The target is an HTH cro/C1-type domain-containing protein from Rhizobiaceae.

Target sequence: MTYMVYIDQYGQLEIMGQGARETILTPALCRAARGLLDWTQTDLAEKAAVSRSTIRDYEGRHHDIHRATEAQLRLAFEEGGVKFVEIEGTGTGLCLPTA

Starting antibody Fv, numbered sequentially along each chain: VH: QVQLQQSGAELVKPGASVKLSCKASGYSLLSNKIYWVKQRPGQGLEWIGEIYFRFGVANFNEKFKSKATLTVDKSSSTAYMQLSSLTSEDSAVYYCTRKSPRGYWGQGTLVTVSA VL: DIQMTQSPASLSVSVGETVTITCRASENIGFYLAWYQQKQGKSPQLLVYAADVLADGVPSRFSGSGSGTQYSLKINSLQSEDFGSYYCQHHYGGSVTFGGGTKLEIK

All structures and binding changes described here were predicted by computation, not measured.

## Variant 1: heavy-chain position 59

Heavy-chain N59→V replaced a CDR-H2 residue that had no lasting contact with the target. Predicted binding was reduced, and the starting design remained the baseline. The variant could not be placed reliably on the target, so contacts offered no explanation.

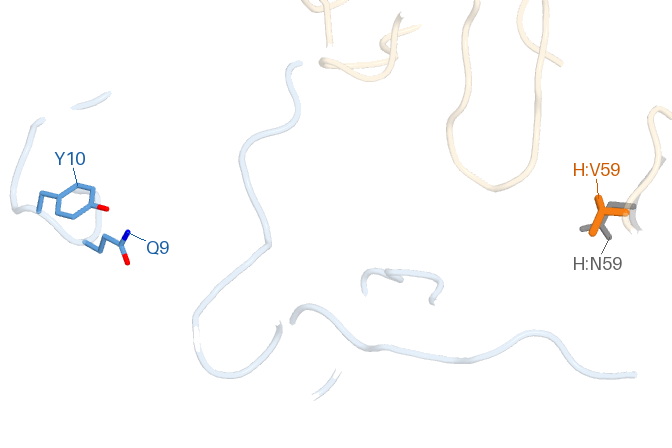
Heavy-chain N59→V is shown near target Q9 and Y10, with the old side chain gray, the new one orange and target residues blue. Each close-up shows one of several predicted models, with close polar atoms joined by dashes; the text goes by what most predictions agree on, which may be fewer bonds.

## Variant 2: heavy-chain positions 35 and 57

Heavy-chain Y35→H + V57→F altered two contacts: Y35 had hydrogen-bonded to target E79, and V57 had rested against target P97 and A99. The pair came out behind in the prediction and was dropped. No reliable binding geometry emerged. Histidine may have been too short, or phenylalanine too bulky, but neither was tested alone.

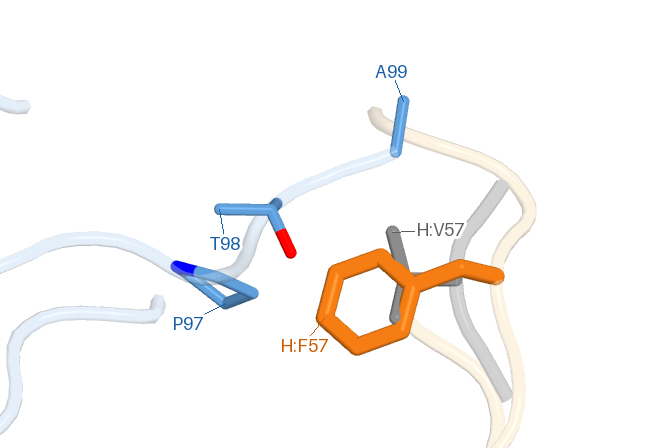
Heavy-chain V57→F is overlaid on the earlier pose beside target P97, T98 and A99.

## Variant 3: heavy-chain position 31

Heavy-chain S31→D changed a CDR-H1 serine that only grazed target K47. Predicted affinity was much higher, and this variant became the baseline.

The aspartate formed a salt bridge with target K47 and a hydrogen bond with target W39, packing against both. A carboxylate can pair with lysine while accepting a hydrogen bond from tryptophan, which probably explained the gain. The binder also shifted: among other changes, heavy-chain P101 reached target A48, and light-chain Y49 traded contact with target L75 for a hydrogen bond to Q72.

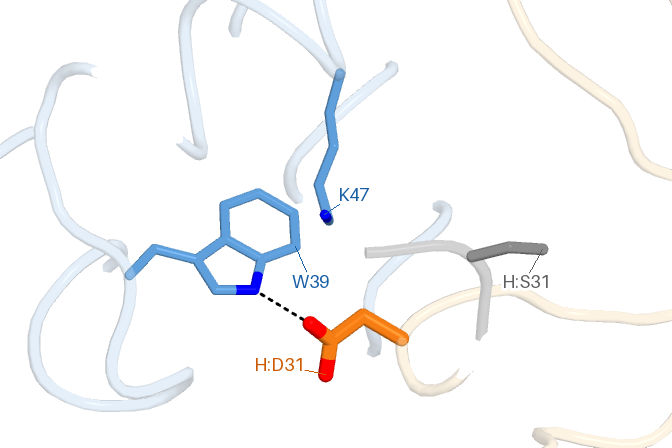
Heavy-chain S31→D is shown with target W39 and K47.

## Variant 4: light-chain positions 53 and 93

Light-chain V53→I + G93→P changed a CDR-L2 valine touching target Q72 and a CDR-L3 glycine without a stable partner. The modelled interface improved, and both mutations were carried forward.

Isoleucine spanned target A68 and Q72, while proline met target E78. Extra packing or a stiffer loop could have helped, although the two contributions were not separated.

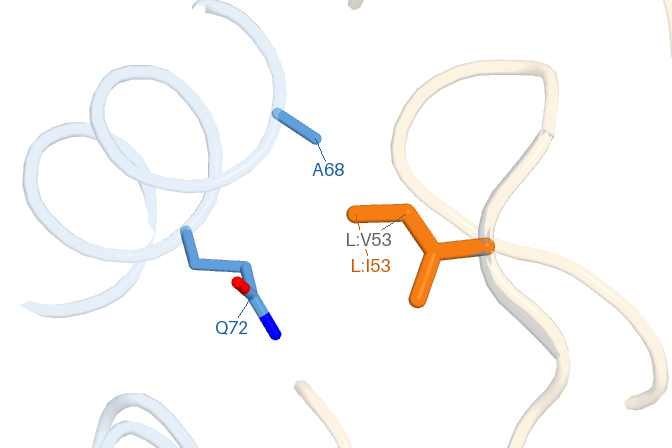
Light-chain V53→I is shown with target A68 and Q72, the old binder overlaid on the new pose.

## Variant 5: both CDR3 loops

Heavy-chain P101→I + light-chain H91→F replaced residues lying against target A49 and L75, respectively. The predicted effect was strongly negative, so the baseline stood.

Isoleucine contacted target Q72, and phenylalanine stayed on L75. The binder moved, separating heavy-chain Y35 from target E79 and heavy-chain Y52 from target G80. This variant alone could not show which mutation was responsible.

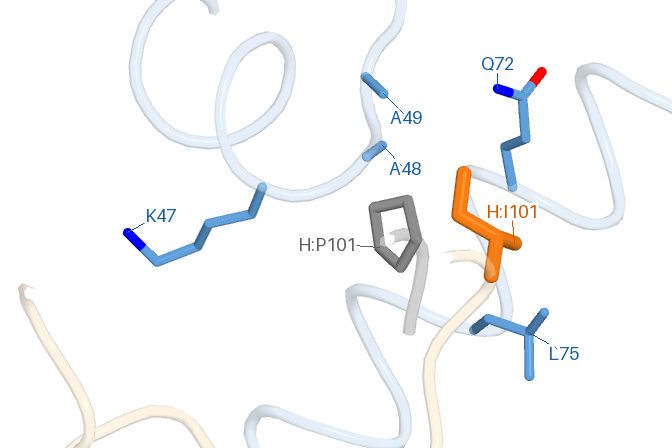
Heavy-chain P101→I is shown among target K47, A48, A49, Q72 and L75.

## Variant 6: light-chain position 91

Light-chain H91→F was next made alone, at the histidine touching target L75. Predicted binding was sharply reduced, and the mutation was discarded.

Phenylalanine still touched L75, so the contacts did not explain the loss. The site may need histidine's smaller ring or its polar nitrogens.

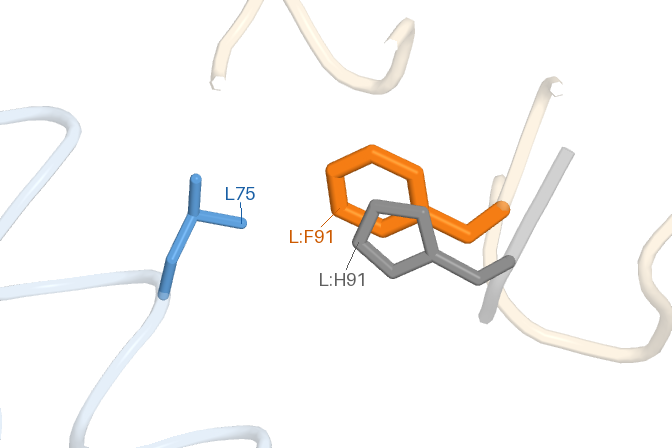
Light-chain H91→F is shown beside target L75.

## Variant 7: heavy-chain position 101

Heavy-chain P101→I alone replaced the proline next to target A49. Predicted binding was essentially unchanged, and the baseline kept proline.

Isoleucine lay against target A48 and Q72, and heavy-chain R102 gained a hydrogen bond to the target E46 backbone. These gains may have offset the loss of heavy-chain Y35 and Y52 contacts with target E79 and G80, respectively. The light-chain mutation was thus the likely main cause of the drop in variant 5.

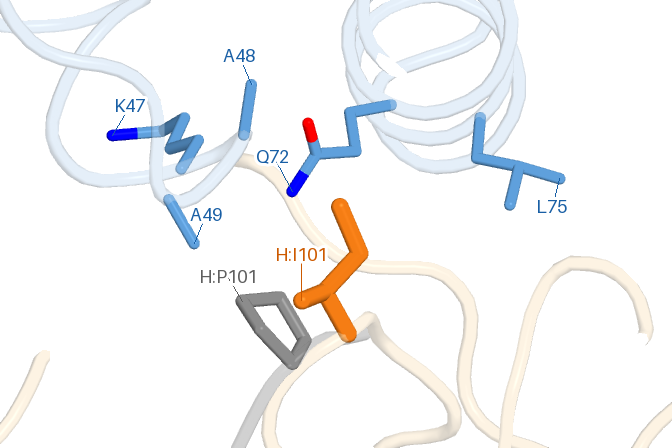
Heavy-chain P101→I is shown with target K47, A48, A49, Q72 and L75.

## Variant 8: light-chain position 32

Light-chain Y32→F removed the hydroxyl from a CDR-L1 tyrosine that touched target L75 and hydrogen-bonded to E78. Predicted affinity was lower, so tyrosine stayed.

The new ring packed against target R74 and L75 but no longer engaged E78. Since phenylalanine's side chain cannot donate a hydrogen bond, that missing bond was the likely cost.

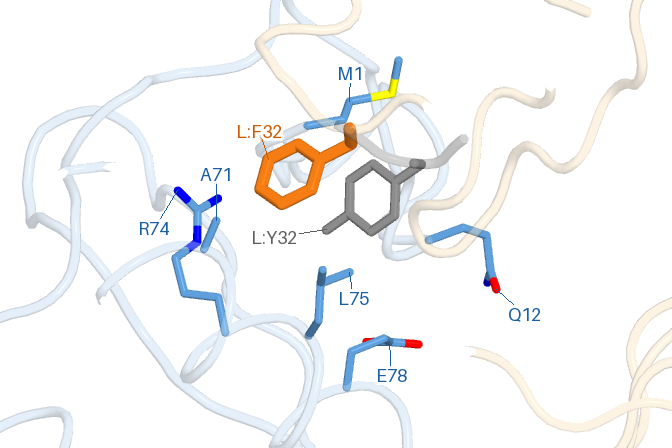
Light-chain Y32→F is shown with nearby target residues, including R74, L75 and E78.

## Variant 9: heavy-chain positions 52 and 102

Heavy-chain Y52→K + R102→N replaced a CDR-H2 tyrosine covering target G80, G81 and P97, and a CDR-H3 arginine brushing target E46. This variant came out far behind in the prediction and was set aside.

Its placement on the target was uncertain. Glycine and proline offer a surface suited to an aromatic ring, so losing the tyrosine was a plausible cause, though not an isolated one.

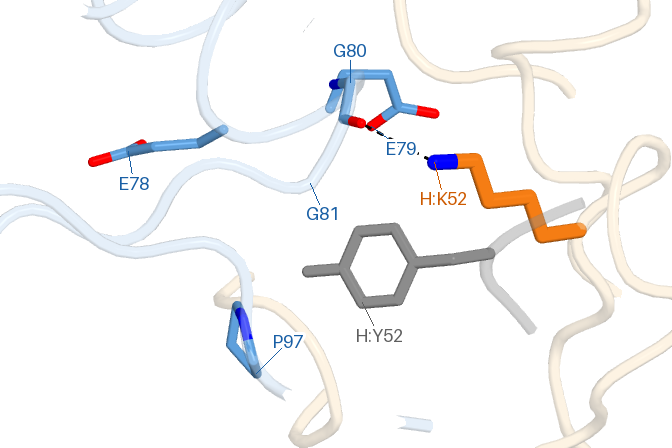
Heavy-chain Y52→K is shown with target E78, E79, G80, G81 and P97.

## Variant 10: heavy-chain 100 and light-chain 91

Heavy-chain S100→I + light-chain H91→Y changed a serine in marginal contact with target E79 and the histidine on target L75. Predicted affinity was much lower, and neither mutation was kept.

No dependable complex was obtained. The result fitted the idea that light-chain position 91 tolerates larger rings poorly, although the isoleucine could also have contributed.

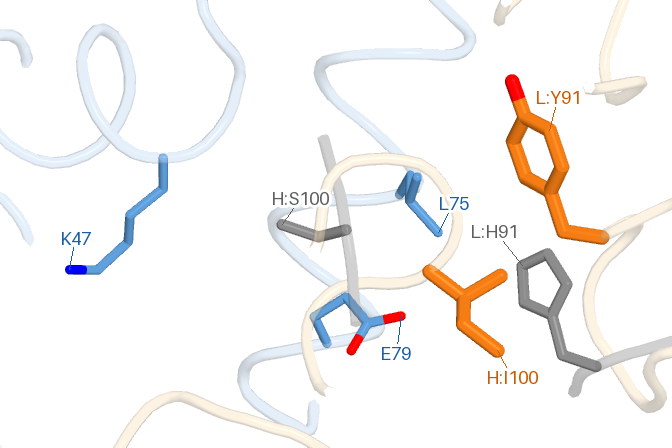
Heavy-chain S100→I + light-chain H91→Y are shown with target K47, L75 and E79.

## Variant 11: heavy-chain position 27

Heavy-chain Y27→F altered a CDR-H1 tyrosine that skimmed target E46 and K47. The predicted effect was about neutral, leaving the baseline in place.

Phenylalanine made no persistent target contact. Unlike light-chain Y32, this tyrosine had no hydrogen bond to the target, which probably made its hydroxyl dispensable.

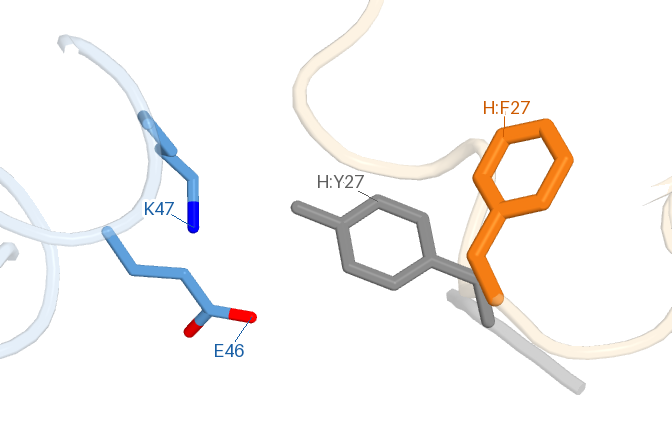
Heavy-chain Y27→F is shown near target E46 and K47.

## Variant 12: CDR-H1 and CDR-L2

Heavy-chain L30→R + N32→S + K33→L came together with light-chain D52→E. Heavy-chain K33 had formed a salt bridge with target E79, which N32 only grazed; the other two residues had no regular target partner. Predicted binding was improved, and all four mutations entered the baseline.

Heavy-chain L33 packed against target E79, S32 still grazed it, and R30 stayed free of the target. Light-chain E52 just reached target A68. Heavy-chain Y52 gained contact with E79, while Y35 lost its packing and hydrogen bond there. Exposed salt bridges compete with water, so nonpolar packing along the glutamate may have served as well, but no single mutation could be credited.

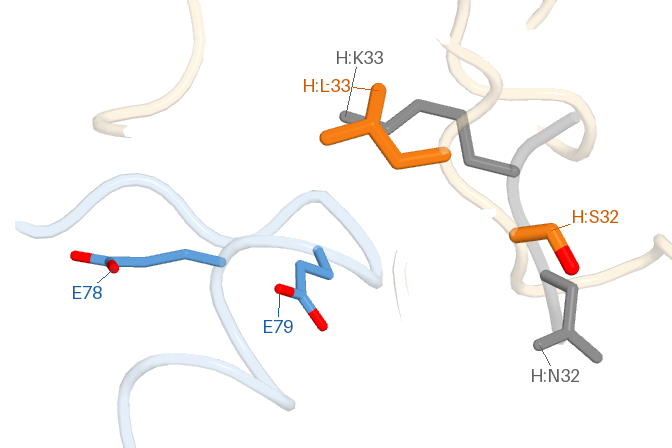
Heavy-chain K33→L + N32→S are shown with target E78 and E79.

## Variant 13: heavy-chain 32 and light-chain 50

Heavy-chain S32→G + light-chain A50→Q changed two residues with only faint contacts, the serine to target E79 and the alanine to target A71 and L75. The modelled interface deteriorated greatly, and the baseline was retained.

Glycine remained marginal, while glutamine packed against target A71. The binder shifted, parting heavy-chain P101 from target A48 and light-chain F31 from target L75. Glutamine may have crowded the target helix, or glycine may have loosened CDR-H1.

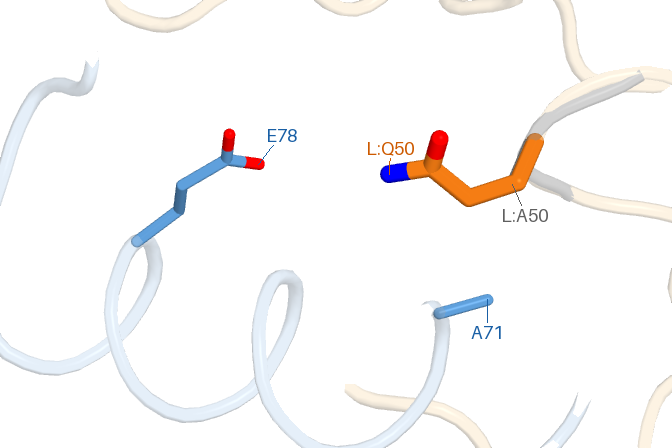
Light-chain A50→Q is shown with target A71 and E78, the old binder overlaid on the new pose.

## Variant 14: two phenylalanines

Heavy-chain F55→L + light-chain F31→L replaced two rings, the first on target L96 and P97, the second on target I24, A71, R74 and L75. The pair came out behind in the prediction, so both rings stayed.

Heavy-chain L55 kept only target P97, and light-chain L31 only target L75. Leucine preserved hydrophobicity but probably covered too little surface at one or both sites.

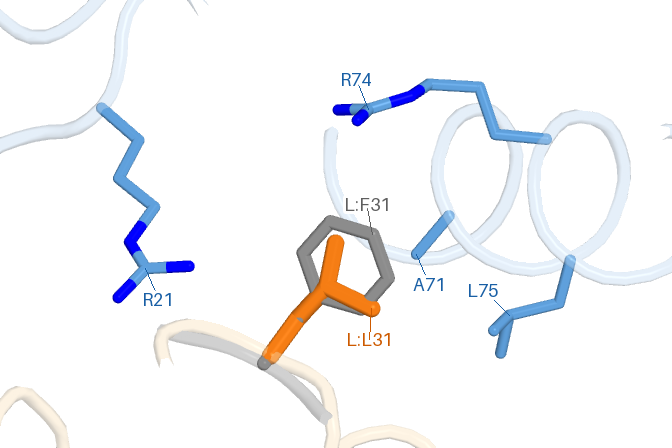
Light-chain F31→L is shown with target R21, A71, R74 and L75, the old binder overlaid on the new pose.

## Variant 15: light-chain position 93

Light-chain P93→A replaced the proline that by then only brushed target E78. Predicted affinity was about the same, and proline was retained.

Alanine had no stable target contact. Proline's ring therefore seemed to matter little here, hinting, without proof, that light-chain V53→I had contributed more in variant 4.

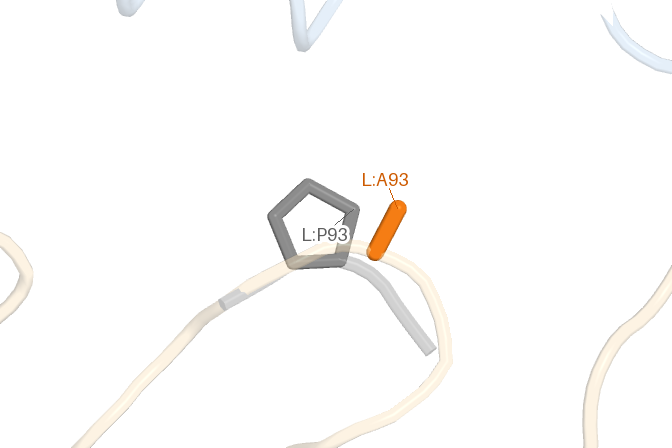
Light-chain P93→A is shown with the old binder overlaid on the new pose and no target residue close enough to draw.

## The resulting design and the target's preferences

Variant 12 was the best overall, with predicted binding greatly improved over the start. It carried heavy-chain L30→R + S31→D + N32→S + K33→L and light-chain D52→E + V53→I + G93→P.

Final sequence: VH: QVQLQQSGAELVKPGASVKLSCKASGYSLRDSLIYWVKQRPGQGLEWIGEIYFRFGVANFNEKFKSKATLTVDKSSSTAYMQLSSLTSEDSAVYYCTRKSPRGYWGQGTLVTVSA VL: DIQMTQSPASLSVSVGETVTITCRASENIGFYLAWYQQKQGKSPQLLVYAAEILADGVPSRFSGSGSGTQYSLKINSLQSEDFGSYYCQHHYPGSVTFGGGTKLEIK

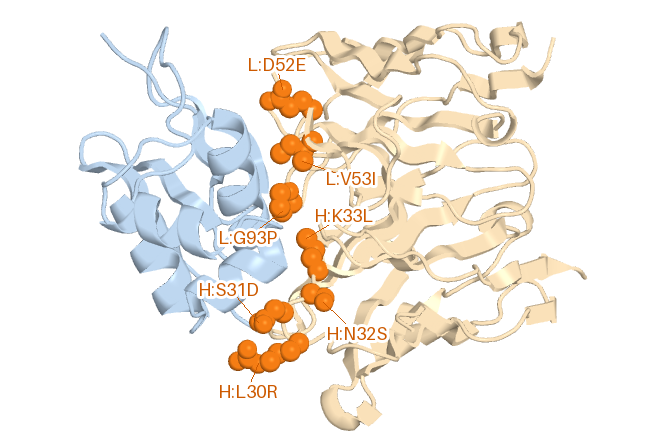
The final complex is shown with the target pale blue, the binder pale orange and the mutated side chains as orange spheres.

On the heavy chain, the predictions most clearly favored aspartate at position 31, facing target W39 and K47. They also favored keeping aromatic Y52 and F55 and compact V57 around target P97, although that evidence came from paired mutations. Target E79 did not require a salt bridge from position 33, where leucine sufficed. R54 hydrogen-bonded to the target L37 backbone and K99 lay against target E79, but neither was varied.

On the light chain, the predictions favored F31, Y32 and H91 around target L75: a broad ring, a tyrosine able to hydrogen-bond to target E78, and a small polar ring. Isoleucine at position 53 appeared to suit target A68 and Q72.

The predictions argued against larger rings at light-chain 91 and against removing the hydroxyl at light-chain 32. Less directly, they disfavored replacing the contacting aromatics with lysine or leucine, or combining glutamine at light-chain 50 with glycine at heavy-chain 32. Heavy-chain 27 and 101 and light-chain 93 tolerated the substitutions tried, whereas valine at heavy-chain 59 was disfavored even though the asparagine it replaced had no lasting target contact.